# Sixteen Questions About a Minibinder for an L,D-TPase Domain

## The starting design and how it sits

The target is the L,D-TPase catalytic domain-containing protein from Mastigocoleus, possibly one domain of a longer chain. L,D-transpeptidases are best known for cross-linking bacterial cell walls. The binder is a 64-residue minibinder. Everything said here about structure and binding comes from computer prediction, not from experiment.

Target sequence: MKKIICHAFGSNSATACAALLVGLTTLLYSSPKVSTAEAHAVAKSNTVTPRRRIEIDLSDQVLRAWDGKTIVYMMPVSTGKRSTPTPTGKYRVQTKLRSTRMRGDGYDIANVPYTMYYHGGYAIHGAPWRKNFNVPGSHGCVNLSVKHAQMLYQWARVGTPVIVKR

Starting binder sequence: MKFSPETENLIFEAIYNELKKKGILFMPSKSKNYQKVLKELKKYPSPEEAKKAAVKVWEKIQKQ

Modelled complex:
């Protein structure tokens, strides 16, 4: 590819503006839909301490997003291969990055979308390069489809518990 | 009728597993379509009957 969309400057300024608008559209998915009813519900949620948490089941290769006792999402994942396992444990979302470069032993990937680091270099993130989920395949991070990563990113906050279990 | 959170989760997981077999992108539990499914299932005489019917009811509502 022409992943160097930055080459768009060589074409026409209108093309470059269109690319920027796409990025802004993504941000709008995170903000604009608070209606009066939804605002009221959010206020009630803040007073009735619903506890959000993320659980990753390594055996089933599924992520469950919980709001108190209720599952809000179930999402297929791809976690670490046997040679590069995803460590089990109880962690918390530490950092949220809409896009980031990820580098490690045997990989260097630009523009990884909707990344949430939760334990050292381990993160939950979108994986636009990955076609198959429900099967281990990563270098240790928890891979989601880009659409699922966006949904989870918008839902989770820094401090959200991340439980990785077999 | 009223479902316990555990019953609601079991219904949600049953539908997820069926969608996964078909390669269909899963819908969140707060989606309008899923909430319609839950509303319909609450009309069943017991949680057991609702769980048995969950996938059928989901399929019917997707066709609307």
């Amino acid at each position: 590819m022409k992943k160097i969309i930055c080459h768009a400057f060589g074409s026409n300024s209108a093309t470059a503006c269109a690319a920027l608008l796409v990025g802004l559209t993504t941000l709008l998915y995170s903000s604009p839909k608070v209606s009066t009813a939804e605002a009221h519900a959010v206020a009630k949620s803040n007073t009735v301490t619903p506890r959000r948490r993320i659980e990753i089941d390594l055996s089933d290769q599924v992520l469950r997003a919980w709001d108190g006792k209720t599952i809000v999402y179930m999402m297929p994942v791809s976690t670490g291969k046997r040679s590069t396992p995803t460590p089990t444990g109880k962690y918390r979302v530490q950092t949220k990055l809409r896009s980031t470069r990820m580098r490690g032993d045997g990989y260097d990937i630009a523009n990884v979308p909707y990344t949430m680091y939760y334990h050292g270099g381990y993160a939950i993130h979108g994986a636009p390069w990955r076609k198959n989920f429900n099967v281990p395949g990563s270098h240790g991070c928890v891979n989601l489809s880009v659409k699922h990563a966006q949904m989870l990113y918008q839902w989770a906050r820094v401090g959200t518990p991340v439980i990785v279990k077999r | 009728m009223k479902f316990s959170p555990e019953t609601e989760n079991l219904i949600f997981e049953a539908i997820y597993n069926e969608l996964k077999k078909k390669g269909i992108l899963f819908m969140p539990s707060k989606s309008k379509n899923y909430q319609k499914v839950l509303k319909e299932l609450k009309k069943y005489p017991s949680p057991e009957e609702a769980k048995k019917a969950a996938v059928k009811v989901w399929e019917k509502i997707q066709k609307q």

How does the starting design sit? In the model, its first helix and the loop after it lie along target strands spanning roughly Val62 to Pro76. From the helix, binder Pro5 touches target Lys69, and the Asn9 side chain hydrogen-bonds to the backbone of Lys69 and Ile71. Phe12 covers Ile71 through Met74, Glu13 forms a salt bridge with Arg64, and Tyr16 rests on Val62, Met74 and Pro76. From the loop, Leu25 meets Lys147 and His148, Pro28 meets Tyr73, Ser29 hydrogen-bonds to the strand at Ile71 and Val72, and Lys30 pairs with Asp67.

This design is the first baseline. Each candidate changes the current baseline, and replaces it only if it is predicted to be better.

## Tyr16Met/Phe26Met/Pro28Glu/Ser29Tyr

What happens when one helix residue and three loop residues change together, as Tyr16Met/Phe26Met/Pro28Glu/Ser29Tyr?

The candidate is predicted to destabilize the complex strongly, so the baseline stays. Tyr16 had covered Val62, Met74 and Pro76, Pro28 had touched Tyr73, and Ser29 had hydrogen-bonded to Ile71 and Val72; Phe26 had made only marginal contact. The model no longer places the new side chains reliably. One likely factor is that bulky Tyr29 cannot replace the small serine's hydrogen bonds, but the four mutations cannot be separated.

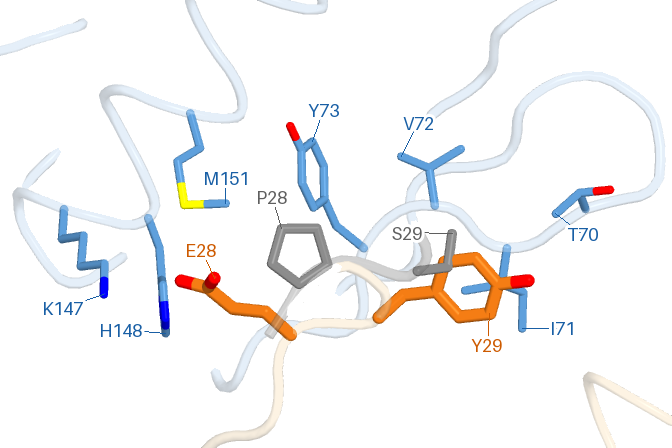
Ser29Tyr and Pro28Glu in close-up, with the old side chains gray, the new ones orange and target residues including Ile71, Val72 and Tyr73 blue. The close-ups each come from a single predicted structure, whose polar contacts are dashed; the discussion ignores those that don't recur across predictions.

## Glu13Asp

Does the helix tolerate Glu13Asp, which keeps the negative charge but shortens the side chain?

The predicted effect is strongly negative, and the baseline is unchanged. Glu13 forms a salt bridge with target Arg64 and also lies against Ile71 and Met74. With aspartate, no trustworthy arrangement emerges. Since the charge is the same, the shorter reach is the probable problem.

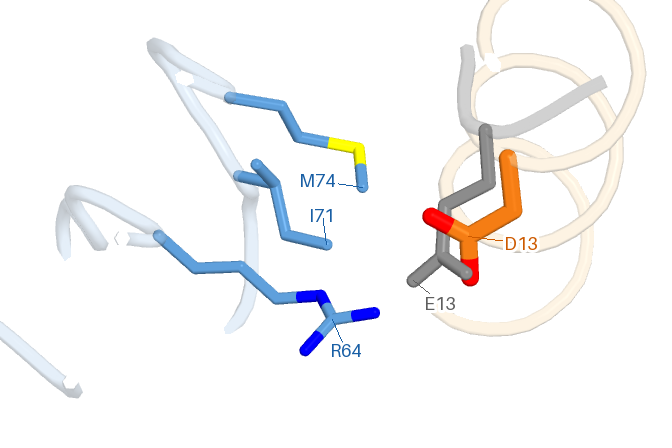
Glu13Asp in close-up, with target residues Arg64, Ile71 and Met74.

## Phe12Met/Lys20Asn/Ser29Phe/Lys30His

Can the interface absorb Phe12Met/Lys20Asn/Ser29Phe/Lys30His, two mutations in the helix and two in the loop?

The predicted effect is neutral, and the baseline is kept. Met12 still covers Ile71, Val72 and Met74 but leaves Tyr73. Asn20 gains a hydrogen bond to target Asn134, which Lys20 had only grazed. Phe29 trades serine's hydrogen bonds for contact with Val72 and Tyr73, while His30 loses the salt bridge to Asp67 and finds no lasting partner. Gains and losses may offset each other, though the contacts cannot show how much each one counts.

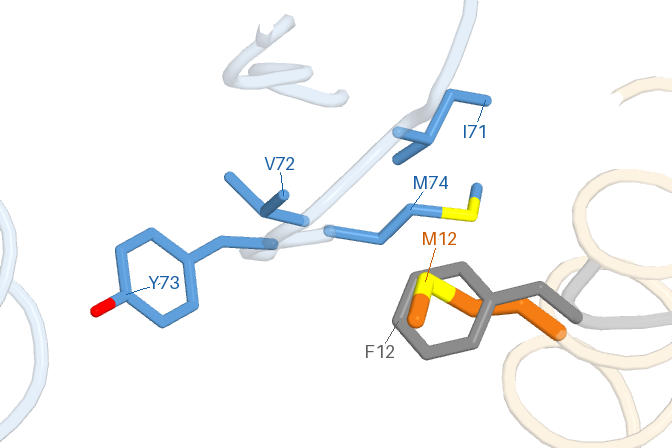
Phe12Met in close-up, with target residues Ile71, Val72, Tyr73 and Met74.

## Glu13Val

What if the charge at the same helix position disappears altogether, through Glu13Val?

This mutation is predicted to destabilize the complex by a large margin, leaving the baseline in place. Valine could still offer a greasy surface to Ile71 and Met74, but it cannot pair with Arg64. The modelled pose becomes unreliable. Losing the negative charge opposite arginine is a reasonable explanation.

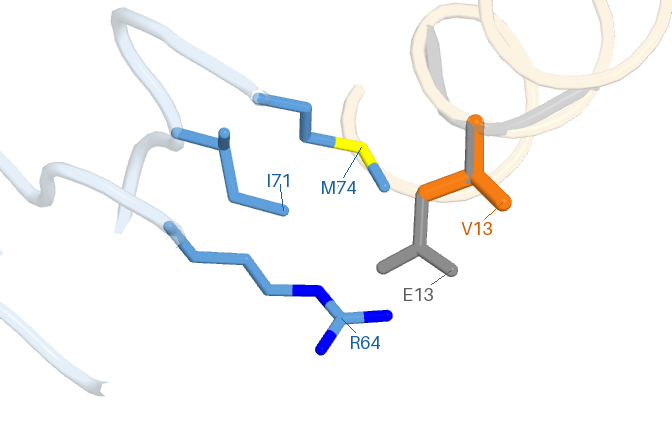
Glu13Val laid onto the earlier design's pose, with target residues Arg64, Ile71 and Met74.

## Asn9Arg

How does the helix fare with Asn9Arg, a long, positively charged side chain in place of a compact polar one?

Badly, according to the model: the predicted effect is strongly negative, and the baseline stands. Asn9 hydrogen-bonds through its side chain to the backbone of Lys69 and Ile71, and also touches Ile71. No dependable contacts can be read for Arg9. Its positive charge would probably be unwelcome so close to target Lys69.

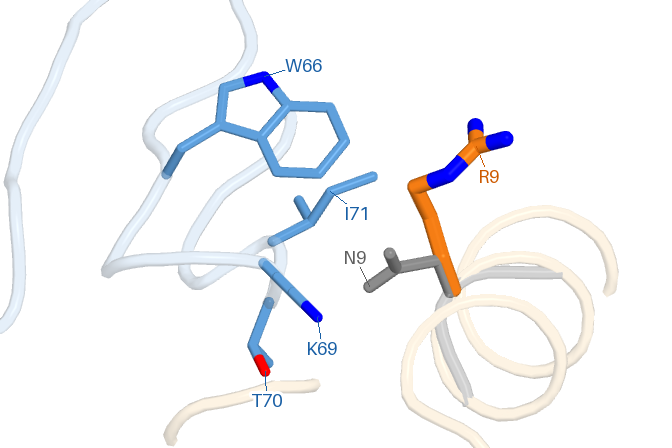
Asn9Arg laid onto the earlier design's pose, with target residues Trp66, Lys69, Thr70 and Ile71.

## Lys30Phe

Can an aromatic ring serve in the loop, through Lys30Phe?

The mutation is predicted to destabilize the complex greatly, and the baseline remains. Lys30 forms a salt bridge with target Asp67, which phenylalanine cannot do, and the model finds no settled placement for the variant. Histidine here, within a four-mutation candidate, also lost that bridge without a net penalty. The trouble may therefore lie in putting a large hydrophobic group near an acidic residue, rather than in the missing bridge alone.

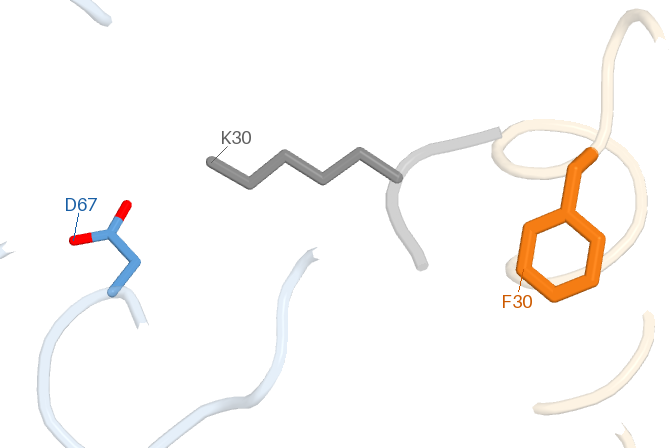
Lys30Phe laid onto the earlier design's pose, with target residue Asp67.

## Pro5Arg/Tyr16Glu/Phe26Leu/Pro28Val

What becomes of the complex with Pro5Arg/Tyr16Glu/Phe26Leu/Pro28Val, spread over the helix and loop?

The predicted effect is strongly negative, so nothing is carried forward. Pro5 had touched Lys69, Tyr16 had covered Val62, Met74 and Pro76, and Pro28 had met Tyr73, with Phe26 at the margin. None of the replacements settles into a credible position. A charged Glu16 suits that hydrophobic patch poorly, which may contribute, but no single mutation can be blamed.

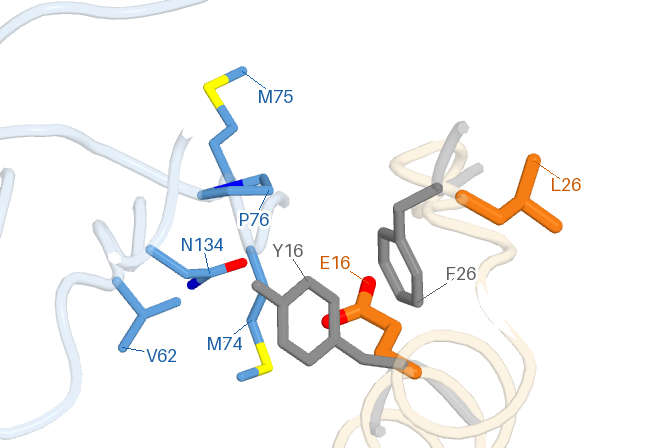
Tyr16Glu and Phe26Leu laid onto the earlier design's pose, with target residues including Val62, Met74 and Pro76.

## Leu25Ala/Pro28Ser/Lys30Arg/Pro45Gly

What do three mutations in the contacting loop and one in a distant loop do, as Leu25Ala/Pro28Ser/Lys30Arg/Pro45Gly?

Together they are predicted to stabilize the complex by a large margin, and this candidate becomes the baseline. Ala25 only grazes Pro76, Asn134 and His148, whereas Leu25 had lain against Lys147 and His148. Ser28 keeps the contact with Tyr73. Arg30 swaps the Asp67 salt bridge for contact with Val72, despite sitting near the like-charged Arg52. Position 45 has no steady target contact before or after. Elsewhere, Phe26 now reaches Tyr73 and Met75, the Met27 backbone hydrogen-bonds with that of Met74, and Phe12 leaves Val72. A smaller residue 25 may let the loop settle closer, but the credit is shared.

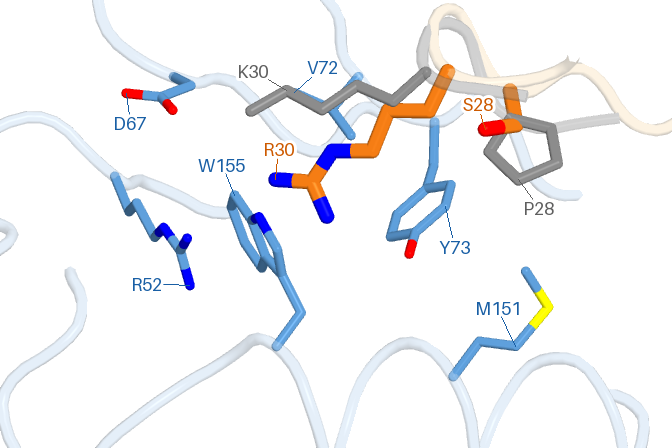
Lys30Arg and Pro28Ser in close-up, with target residues including Arg52, Asp67, Val72 and Tyr73.

## Asn9Gln/Phe12Leu/Lys20Met/Arg30Leu

Does the new baseline accept Asn9Gln/Phe12Leu/Lys20Met/Arg30Leu?

It is predicted to lose much of its stability, and the baseline holds. Asn9 had bonded to the backbone of Lys69 and Ile71, Phe12 had covered Ile71, Tyr73 and Met74, Lys20 had touched Asn134, and Arg30 had lain on Val72. The model gives no firm contacts for the replacements. Two positive charges vanish, perhaps at a cost near acidic Asp67, but the combination hides each mutation's share.

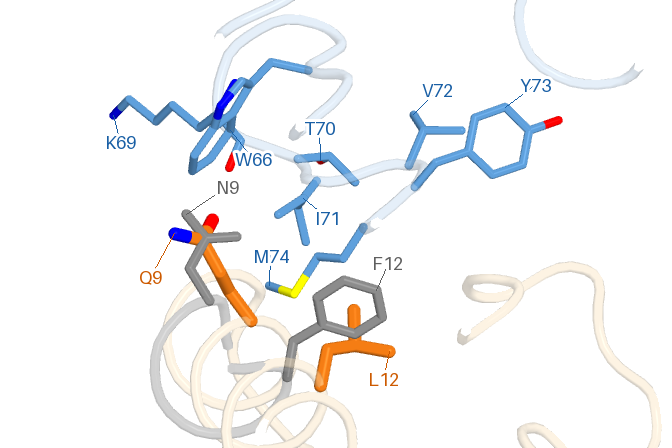
Asn9Gln and Phe12Leu in close-up, with target residues including Lys69, Ile71, Tyr73 and Met74.

## Asn9Tyr/Tyr16Gln/Lys20His/Ser29Met

And what of Asn9Tyr/Tyr16Gln/Lys20His/Ser29Met, three helix mutations and one in the loop?

The predicted effect is again heavily negative, with no change of baseline. At stake are Asn9's bonds to Lys69 and Ile71, Tyr16's cover over Val62 and Met74, Lys20's contact with Asn134, and Ser29's hydrogen bonds to Ile71 and Val72. The resulting pose is too uncertain to interpret. Met29 has no side-chain group to replace serine's hydrogen bond, which is one possible factor among four.

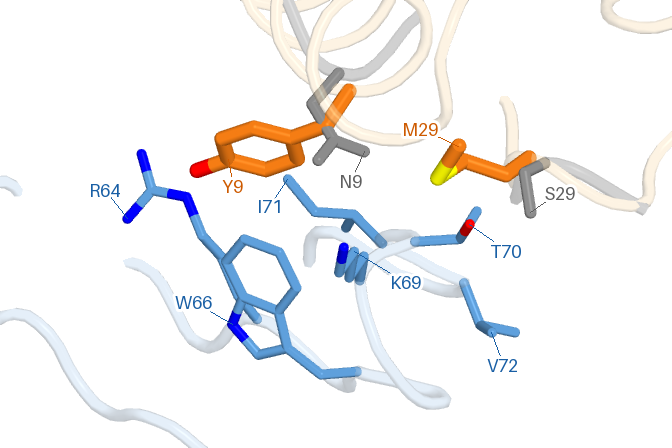
Asn9Tyr and Ser29Met laid onto the earlier design's pose, with target residues including Lys69, Ile71 and Val72.

## Asn9Trp/Phe12Val/Tyr16Phe/Ser29Ile

What if the same surface becomes more hydrophobic, through Asn9Trp/Phe12Val/Tyr16Phe/Ser29Ile?

The candidate is predicted to destabilize the complex severely, and the baseline survives. Tyr16Phe is the mildest of the four, removing only a hydroxyl group. Trp9 and Ile29 replace polar side chains that had hydrogen-bonded to the strand backbone, and Val12 offers less surface to Ile71, Tyr73 and Met74. No stable new contacts emerge. Lost polarity at positions 9 and 29 is a plausible contributor, though not an isolated one.

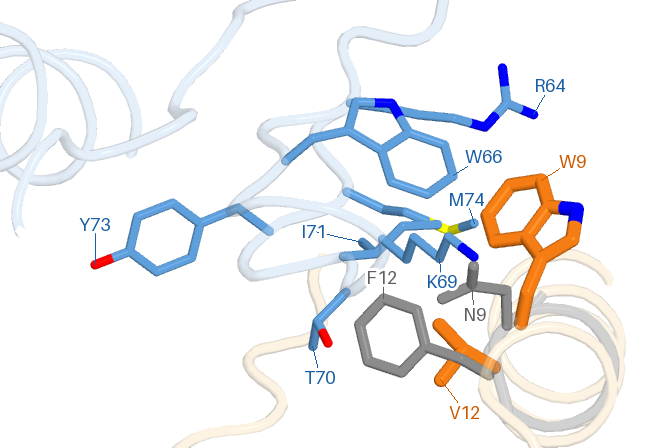
Asn9Trp and Phe12Val in close-up, with target residues including Lys69, Ile71, Tyr73 and Met74.

## Ala25His

Would a larger polar side chain help where the loop only grazes the target, as in Ala25His?

The predicted effect is plainly negative, and the baseline keeps its alanine. His25 does gain contacts, touching Pro76 and hydrogen-bonding to Asn134, but Lys20 loses its own contact with Asn134. The added bulk probably disturbs a neighborhood that suits a small residue.

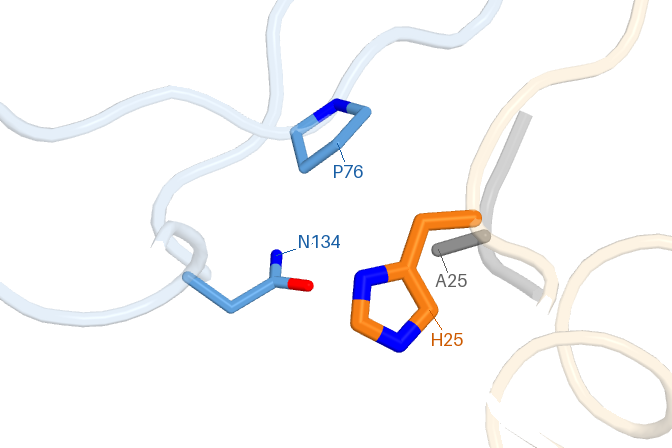
Ala25His in close-up, with target residues Pro76 and Asn134.

## Ala25Leu

And does Ala25Leu, which restores the starting residue within the newer baseline, do any better?

No: it too is predicted to destabilize the complex, by a plain margin, so the baseline stays. Leu25 now rests on Pro76, a firmer contact than alanine's, yet the prediction worsens. Size is again the likely issue. This single mutation also suggests that Leu25Ala contributes to the earlier four-mutation gain.

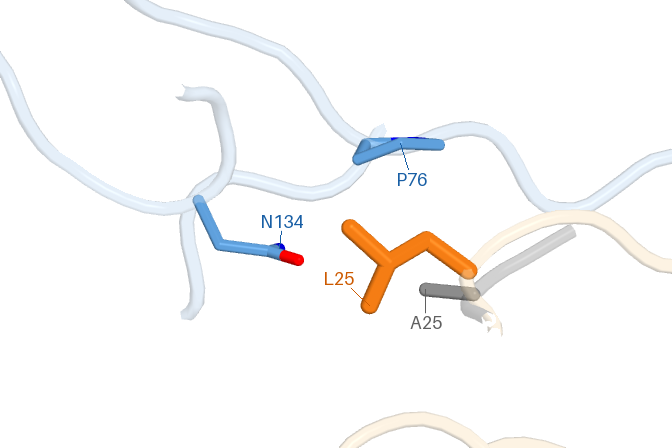
Ala25Leu in close-up, with target residues Pro76 and Asn134.

## Phe12Leu

What does Phe12Leu do when it is made alone in the helix?

It is predicted to stabilize the complex by a large margin, and it joins the baseline. Leu12 keeps Ile71 and Met74 but gives up Phe12's contact with Tyr73. The contact list alone does not explain so large a gain. A smaller, still hydrophobic side chain may simply fit better here.

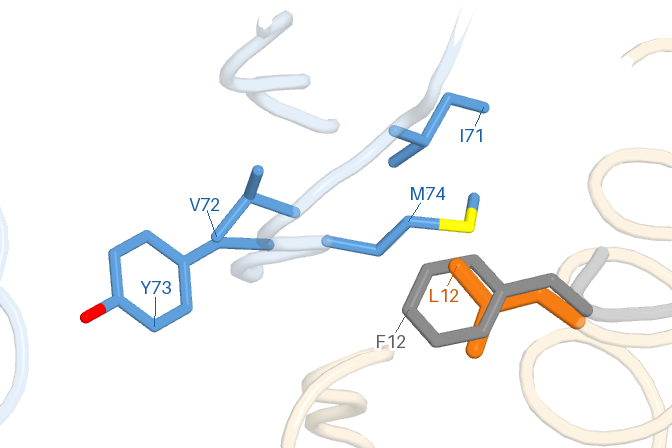
Phe12Leu in close-up, with target residues Ile71, Val72, Tyr73 and Met74.

## Asn9Val/Glu13Met/Phe26Gln/Ser29Asn

Can the updated baseline take Asn9Val/Glu13Met/Phe26Gln/Ser29Asn?

The predicted effect is strongly negative, and the baseline is retained. The mutations replace Asn9's backbone-directed bonds, Glu13's salt bridge with Arg64, Phe26's contacts with Tyr73, Met75, His148 and Met151, and Ser29's hydrogen bonds. The model settles on no convincing pose. Removing the charge at position 13 probably hurts, as the single mutations there also suggest, but the other three may matter too.

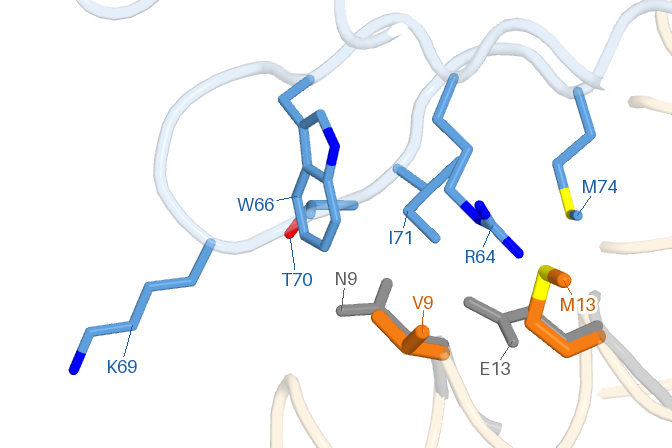
Asn9Val and Glu13Met laid onto the earlier design's pose, with target residues including Arg64, Lys69, Ile71 and Met74.

## Pro5Glu/Asn9Val/Phe26Val/Ser28Leu

Finally, how does the baseline respond to Pro5Glu/Asn9Val/Phe26Val/Ser28Leu?

It is predicted to be strongly destabilized, so the baseline is unchanged. Pro5 had touched Lys69, Asn9 had bonded to the strand backbone, Phe26 had filled space among Tyr73, Met75, His148 and Met151, and Ser28 had met Tyr73. The new side chains have no reliable placement. Valine cannot make Asn9's side-chain hydrogen bonds, a likely but unisolated factor.

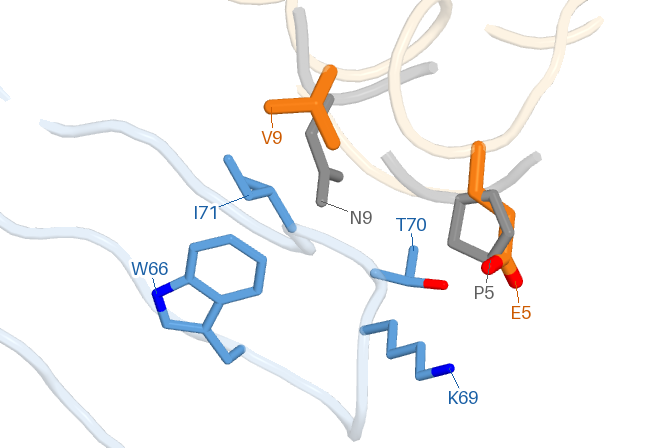
Asn9Val and Pro5Glu in close-up, with target residues Trp66, Lys69, Thr70 and Ile71.

## The final design

Which design is the overall best? It is the baseline carrying Phe12Leu/Leu25Ala/Pro28Ser/Lys30Arg/Pro45Gly, with a large predicted improvement over the start. In its modelled complex, Arg30 pairs with Asp67, and the Lys20 side chain hydrogen-bonds to the backbone of Asp60.

Final binder sequence: MKFSPETENLILEAIYNELKKKGIAFMSSRSKNYQKVLKELKKYGSPEEAKKAAVKVWEKIQKQ

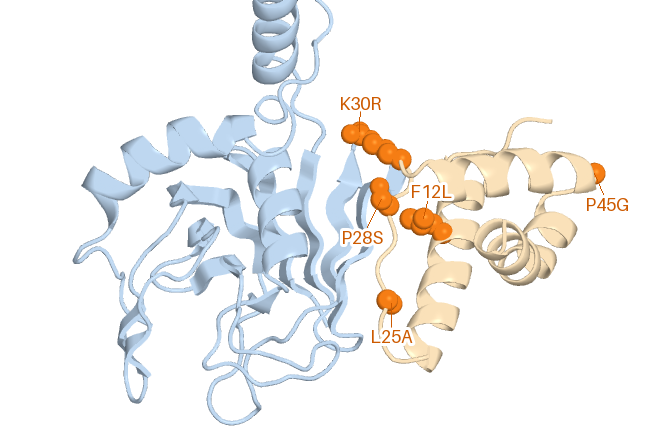
The whole final complex, with the target pale blue, the binder pale orange and the side chains that differ from the start shown as orange spheres.

## What this target wants from a binder

Which positions carry the interface? The predictions favor a helix that meets the target strands with alternating chemistry. Position 13 has the clearest requirement: a glutamate long enough to reach Arg64, since aspartate and valine each fail alone. Position 9 favors asparagine, whose side chain bonds to the strand backbone; arginine alone is strongly unfavorable, while glutamine, tyrosine, tryptophan and valine were tried only in company. Position 12 favors a mid-sized hydrophobic residue, with leucine predicted to beat phenylalanine.

What about the loop? Position 25 favors alanine over leucine or histidine, even though both larger residues make firmer contacts. Position 30 appears to favor a positive charge near Asp67 and to reject phenylalanine, though histidine was neutral within a group. Tyr16, Phe26 and Ser29 look worth keeping, with less certainty: their replacements came only in combinations, and one with Phe29 was neutral. Pro5 and Ser28 are less certain still.

What should be avoided? The predictions argue against losing the charge or reach at position 13, adding positive charge beside Lys69 at position 9, and enlarging residue 25. They also show that more contacts do not guarantee a better predicted complex.